Student: The target is a leucine-rich repeat domain-containing protein from Parabacteroides faecis: MKNKNFLLSLMLAFLPLITWAHDFSAPNAEGKIIYYNITSEIEPYTVEVTYQGEEYYEFENRYTDTIIIPETVTYEGMTYDITGIGSEAFKYCQKATEIHIGNKVTAIGTDAFYRTYSLNTVTFGNSVASIGNYAFYDCTALNSITLPASLTTIGDQAFSYCIYNHRTTKTNQKYPSVNL

The starting design is a 70-residue minibinder: QEVRLGERFRPVPGAPPGTLTATYEARNPEGRRVRVTQVLRPIAPNVFRLRETSSDDPRVSELLITLAPA

Predicted starting complex, target first:
């Protein structure tokens, strides 16, 4: 008997928790699903790229391999300009290797590619003006980047711990001399 | 092209010309204060090597930065 009251209370307790981090998703031309939040519902209609689910850590494989961010996306008959990469959008996407950012993106958000450990190739479109704090923090496979002419600001530690030339110190000595 | 990296960068006395350094306090993602040291060295026209360390981590970051033509 008391279990039925518990189940009803549990269902009512979860109703306020039904929120979404993204407004919609759609495939790009290559068939990769991209998640979007609407940033303008008046002209010009705009979206930003975001993560899947309610929190960035829920779906670490939401973006894998090569991701091409187009200039526009159409959803329910509306065409939106893709003008931003949102905060944490690619955070912890450990299997994303390449990102190609469309020409209408103007801003890369805070933590956008934080610890995307396999990311080795980034191409910016020609409108990116800002890169947020920690945007490429700990991208340990990123050894080079070409910054666009449109860029005016780079946030704190945006490229910290990109590919590192870790001196082979005491820790490397723990590896492995093969002793006979 | 002007990028705001230059606000904190200063010449390094005795280093090759065009070498810049910045040292500043920042917060790491866990919210702890760290000291960040950056050395930006030109290695070719429009090409720079950024070397970076943080006081909370023994790792050294090196990144090749190319500025796209206007």
């Amino acid at each position: 008997m008391k279990n039925k009251n518990f189940l009803l209370s549990l269902m009512l307790a979860f109703l306020p928790l039904i929120t979404w981090a993204h407004d919609f998703s759609a495939p790009n031309a290559e068939g990769k699903i991209i998640y979007y939040n609407i940033t303008s519902e008046i002209e010009p209609y705009t979206v930003e790229v975001t993560y899947q689910g309610e929190e960035y850590y829920e779906f670490e494989n939401r973006y894998t391999d090569t991701i091409i961010i187009p200039e526009t996306v159409t959803y329910e008959g509306m065409t939106y300009d893709i003008t931003g990469i949102g905060s944490e959008a690619f955070k912890y996407c450990q299997k994303a290797t390449e990102i190609h950012i469309g020409n209408k993106v103007t801003a890369i958000g805070t933590d956008a590619f934080y610890r995307t450990y396999s990311l080795n190739t980034v191409t910016f479109g020609n409108s990116v003006a800002s890169i947020g704090n920690y945007a490429f923090y700990d991208c340990t496979a990123l050894n080079s980047i070409t910054l666009p002419a449109s860029l005016t600001t780079i946030g704190d530690q945006a490229f910290s711990y990109c590919i590192y030339n870790h001196r082979t110190t005491k820790t490397n000595q723990k590896y492995p001399s093969v002793n006979l | 092209q002007e990028v705001r990296l230059g606000e904190r960068f200063r010449p390094v006395p005795g280093a090759p010309p065009g070498t810049l350094t910045a040292t500043y306090e920042a917060r790491n993602p866990e919210g702890r204060r760290v000291r960040v040291t950056q050395v930006l060295r030109p290695i070719a026209p429009n090409v720079f090597r950024l070397r970076e360390t943080s006081s909370d981590d023994p790792r050294v970051s090196e990144l090749l930065i190319t500025l796209a033509p206007a």

How does it sit?

Tutor: Every structure and outcome here is computed, not measured. The binder's last strand pairs with the target's backbone at Asn143, Ile145 and Leu147, while its first pairs at Thr152. Binder Arg8 and Arg59 form salt bridges with target Asp156 and Asp138, respectively. Each mutant is compared with the template, the best design so far.

Student: What does R59S do?

Tutor: Besides its salt bridge, this loop arginine lies against target Tyr161 and Tyr164. Predicted affinity holds level, so the template stays. Serine finds no lasting partner, suggesting those contacts are dispensable.

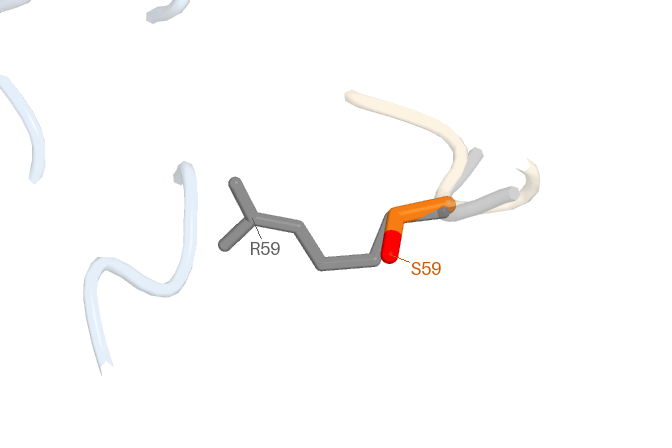
R59S, with the old binder overlaid on the new pose: old side chains are gray, new ones orange and target residues blue, though none is near enough here. These views use one predicted model apiece and draw its polar contacts as dashes; the discussion ignores those that don't recur across predictions.

Student: And reversing the charge, R59E?

Tutor: The same arginine contacts are at stake, and again predicted affinity hardly moves. Glutamate rests against target Tyr164 and Thr168, so charge seems unimportant here. Arginine stays.

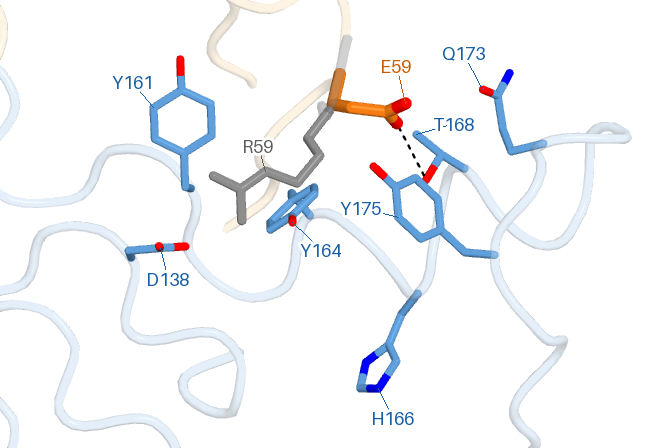
R59E with target Asp138, Tyr161, Tyr164 and Thr168.

Student: What about T53R?

Tutor: Binder Thr53, on the fourth strand, has no regular target contact. Predicted affinity rises, making this the template. Arginine grazes target Pro176 and Val178, and the binder shifts, bringing its Tyr24 and Ala26 against target Asp156. The gain may owe something to that repositioning.

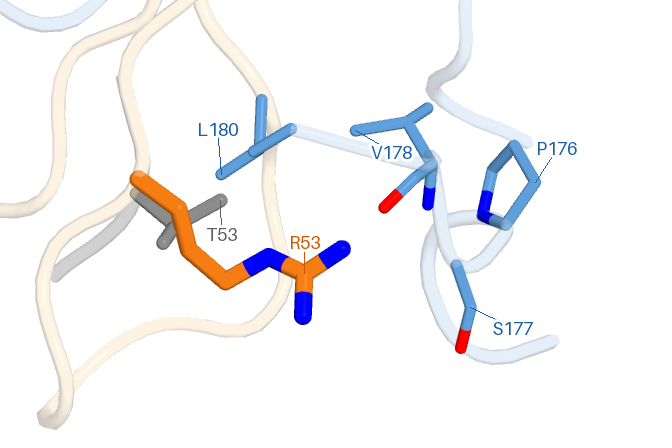
T53R with target Pro176, Val178 and Leu180.

Student: And L67K?

Tutor: Binder Leu67, on the last strand, sits against target Leu147. The mutation is predicted to destabilize the complex greatly and is dropped. Lysine only brushes Leu147, and the pose moves. A charged side chain probably suits this hydrophobic spot poorly.

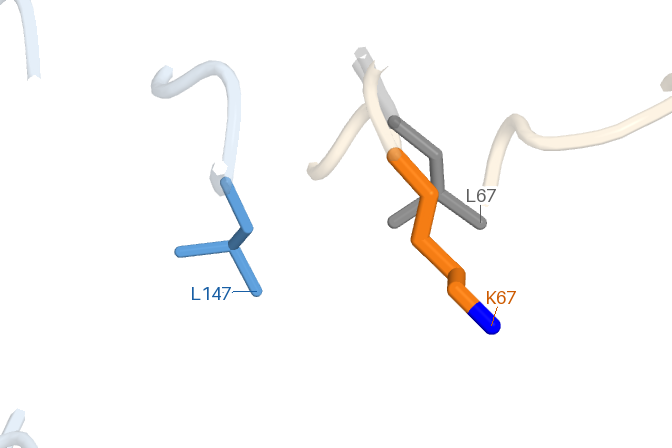
L67K beside target Leu147.

Student: How does P29I/L63I fare?

Tutor: Binder Pro29, in a loop, touches target Tyr114, Tyr134 and Tyr137; last-strand Leu63 nestles among target Leu142 through Ile145 and Phe159. Predicted affinity is about unchanged, and the template stands. Ile29 loses Tyr134, while Ile63 trades Asn143 for Cys162. This mutant alone cannot separate their effects.

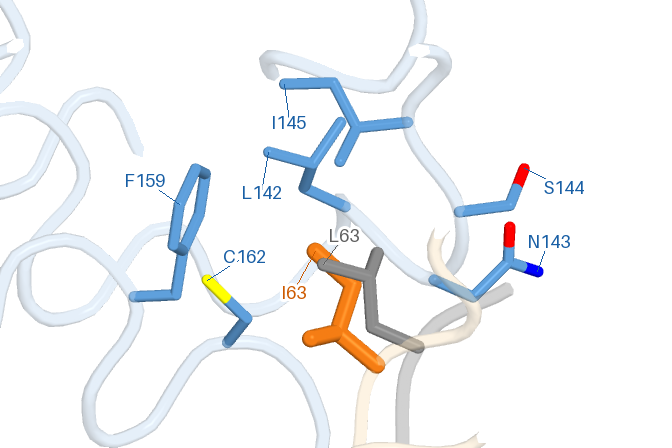
L63I from the pair, with target Leu142, Ile145, Phe159 and Cys162.

Student: What about R53F?

Tutor: Binder Arg53 lightly touches target Pro176 and Val178. Predicted affinity falls, so arginine remains. Phenylalanine makes no consistent contact, and binder Ser54 loses a hydrogen bond to target Gln157. Arginine's flexible reach may offer what both threonine and phenylalanine lack.

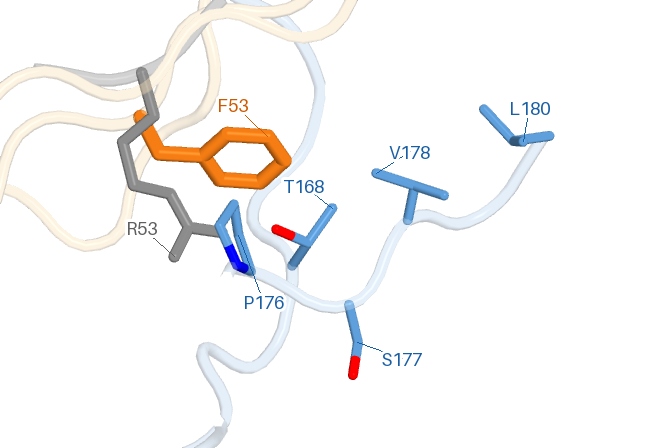
R53F with target Pro176, Val178 and Leu180.

Student: And S61D?

Tutor: On the binder's last strand, Ser61 lies against target Tyr161 and hydrogen-bonds to its backbone. Predicted affinity falls sharply, and serine stays. Aspartate loses that bond and meets target Ile163 and Tyr164 in a shifted pose. It is larger, charged and unable to donate a hydrogen bond, any of which could matter.

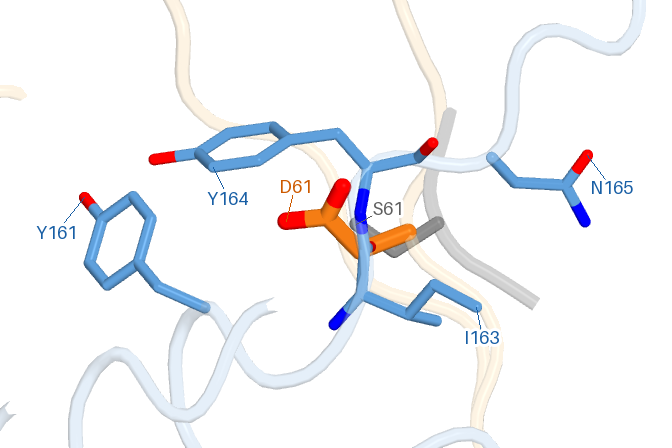
S61D, old binder overlaid on the new pose, with target Tyr161, Ile163, Tyr164 and Asn165.

Student: What happens with R4S/E62Q?

Tutor: First-strand Arg4 skims target Thr152 and Thr153; last-strand Glu62 pairs backbones with target Cys162 in this template. A large fall in predicted affinity rules the pair out. Ser4 gains backbone bonds to target Thr152 and Ile154, but Gln62 loses its pairing and merely brushes target Ile163 as the binder moves. That loss may be responsible, though neither mutation is isolated.

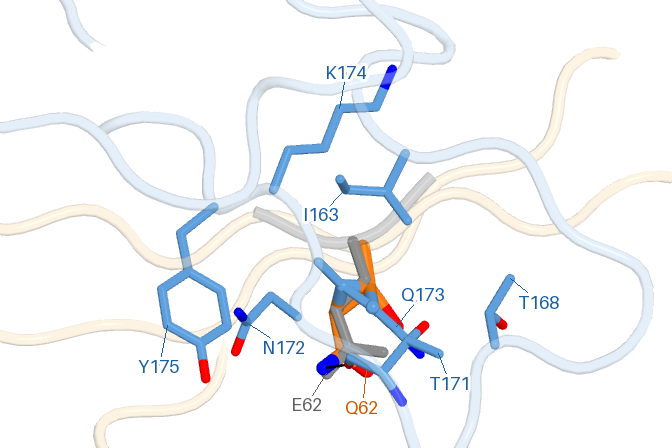
E62Q with target residues including Ile163, Thr168 and Lys174.

Student: And P58R?

Tutor: This binder loop proline has no settled target contact. Replacing it is predicted to destabilize the complex severely, so it stays. Arginine finds no partner either, and the pose changes. Local contacts don't explain this; perhaps proline's rigidity shapes the loop.

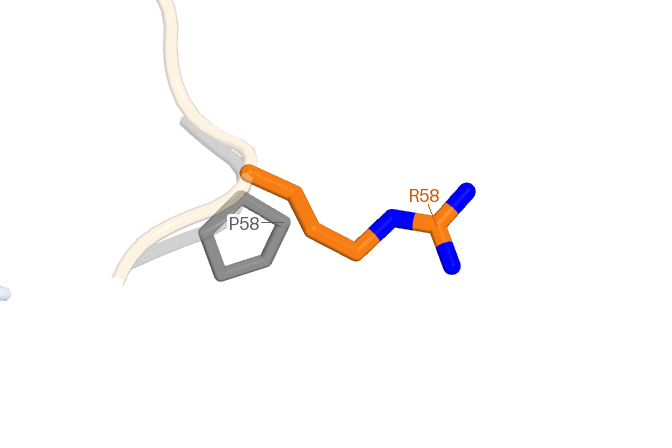
P58R, old binder overlaid on the new pose, with no target residue near enough to draw.

Student: What about L63I alone?

Tutor: Binder Leu63 occupies the patch around target Leu142, Ile145 and Phe159. Predicted affinity rises, and the template takes the mutation. Isoleucine keeps leucine's contacts and adds target Cys162, so its branching probably fits better. By inference, P29I offsets this benefit in the earlier pair.

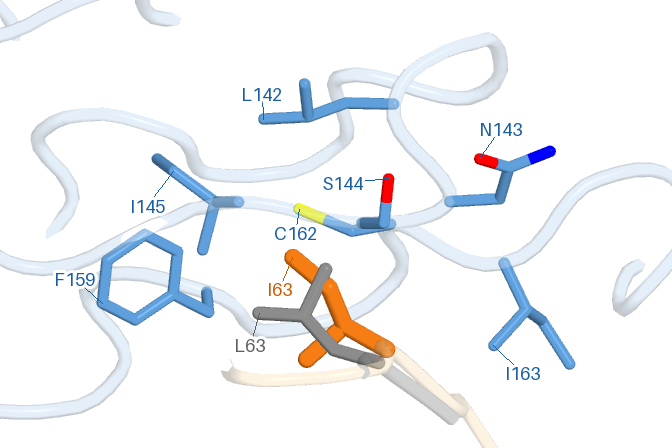
L63I with target Leu142, Asn143, Ile145, Phe159 and Cys162.

Student: And V39W/E52A?

Tutor: Third-strand Val39 touches target Val178 and Leu180, and fourth-strand Glu52 hydrogen-bonds to target Ser160. Predicted affinity falls steeply; neither mutation is kept. Both positions lose their contacts, and the binder shifts. Tryptophan may be too bulky, and alanine cannot make that bond, but their shares are unknown.

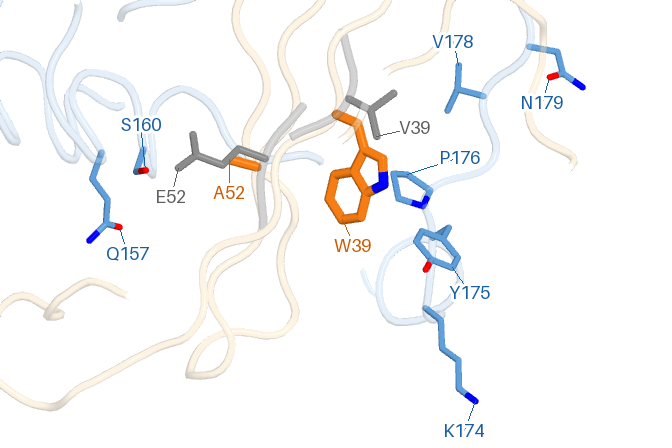
V39W/E52A with target residues including Ser160 and Val178.

Student: What does Q1M do?

Tutor: The binder's N-terminal glutamine has no persistent contact in this template. Predicted affinity stays much the same, as does the choice of template. Methionine just grazes target Ile154, probably too lightly to matter.

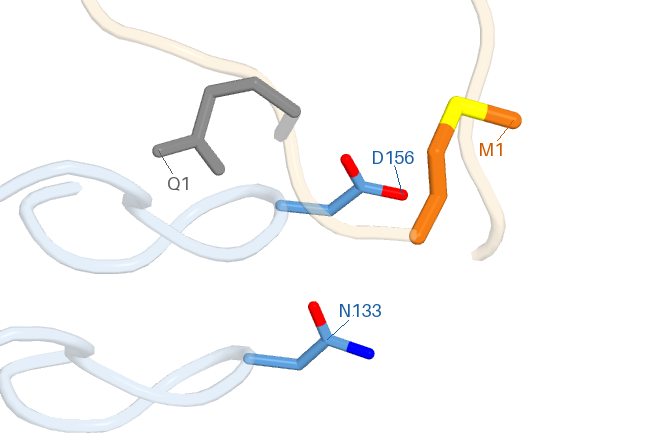
Q1M, old binder overlaid on the new pose, with target Asn133 and Asp156.

Student: And R51M?

Tutor: Binder Arg51, on the fourth strand, lacks a regular target partner. The mutation is predicted to stabilize the complex and joins the template. Methionine brushes target Leu180, while binder Ala15 and Pro16 settle against target Tyr175. An uncharged side chain may better suit the target's rather hydrophobic tail.

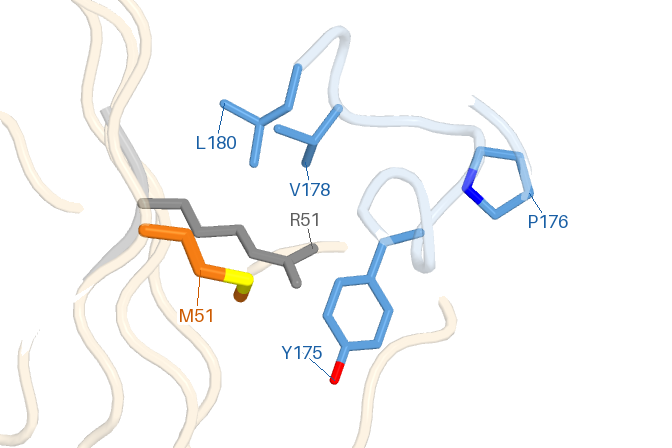
R51M with target Tyr175, Pro176, Val178 and Leu180.

Student: How about R8K/P58V?

Tutor: Both lie in binder loops: Arg8 bridges to target Asp156, and Pro58 now touches target Arg167. Predicted affinity falls a long way, and the pair is discarded. Both contacts vanish, along with some packing on the target's tail. Lysine's shorter reach, a looser loop or both could be responsible.

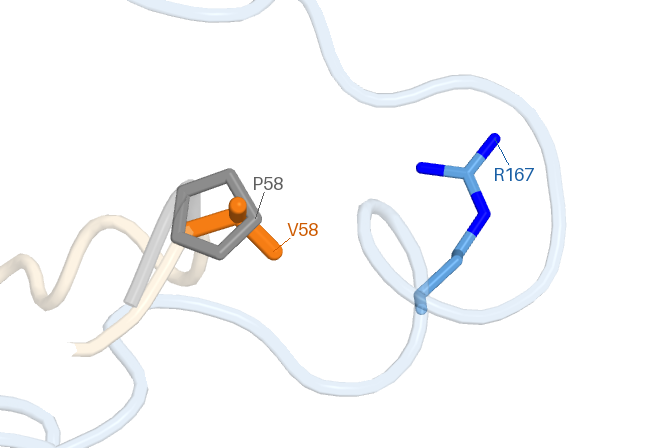
P58V beside target Arg167.

Student: And L5F?

Tutor: In this template, binder loop residue Leu5 makes no sustained target contact. There is little change in predicted affinity, and leucine stays. Phenylalanine also fails to engage, which probably explains the indifference.

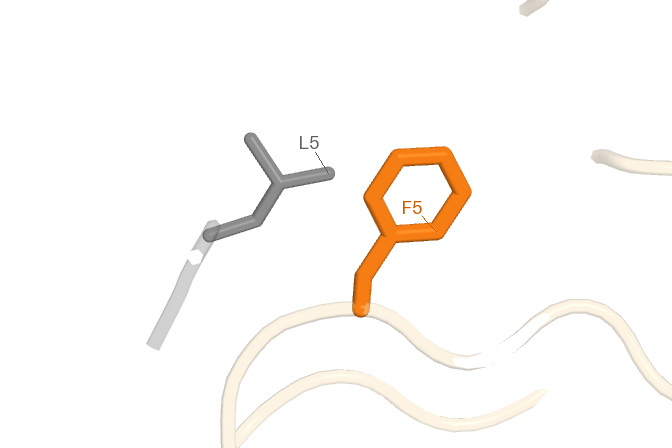
L5F, old binder overlaid on the new pose, with no target residue close enough to show.

Student: What about A26V/R27D?

Tutor: On the binder's second strand, Ala26 touches target Asp156, and Arg27's backbone hydrogen-bonds to target Tyr134. Together the mutations are predicted to stabilize the complex, and both are kept. Valine additionally reaches target Gln157, while Asp27 preserves the backbone bond. Fuller packing may help, but so might the changed charge.

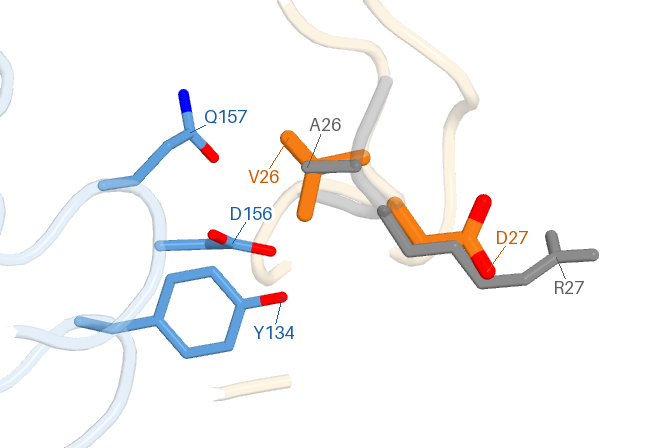
A26V/R27D with target Tyr134, Asp156 and Gln157.

Student: Which design comes out best?

Tutor: The one carrying A26V/R27D/R51M/T53R/L63I, with a confidently modelled interface and predicted affinity far above the start: QEVRLGERFRPVPGAPPGTLTATYEVDNPEGRRVRVTQVLRPIAPNVFRLMERSSDDPRVSEILITLAPA

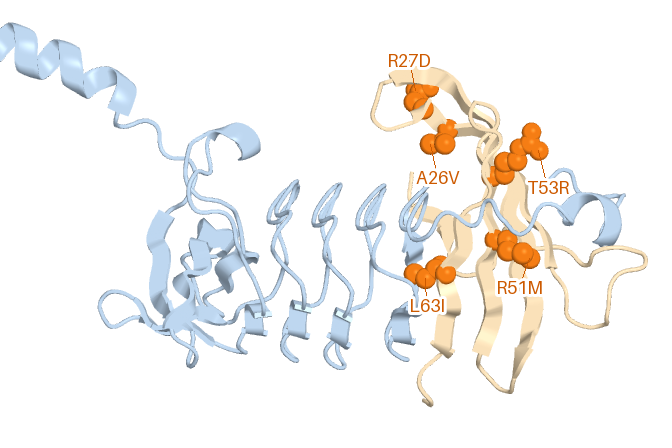
The final complex, target pale blue and binder pale orange, with side chains that differ from the start as orange spheres.

Student: So what does this target want from a binder?

Tutor: The predictions favor a strand paired with target Asn143, Ile145 and Leu147, carrying isoleucine at binder position 63, hydrophobic side chains at 65 and 67, and a small hydrogen-bonding serine at 61. Around target Asp156 and Gln157, the favored design offers Arg8, Tyr24 and Val26, the last together with Asp27. Facing the target's tail, it has compact Val39, uncharged Met51 and long Arg53, while binder Glu52 bonds to target Ser160.

Binder positions 1, 5 and 59 tolerate the substitutions tried. The predictions disfavor lysine at 67, aspartate at 61, phenylalanine at 53 and replacing Pro58, as well as the pairs R4S/E62Q, V39W/E52A and R8K/P58V, whose individual effects remain unresolved.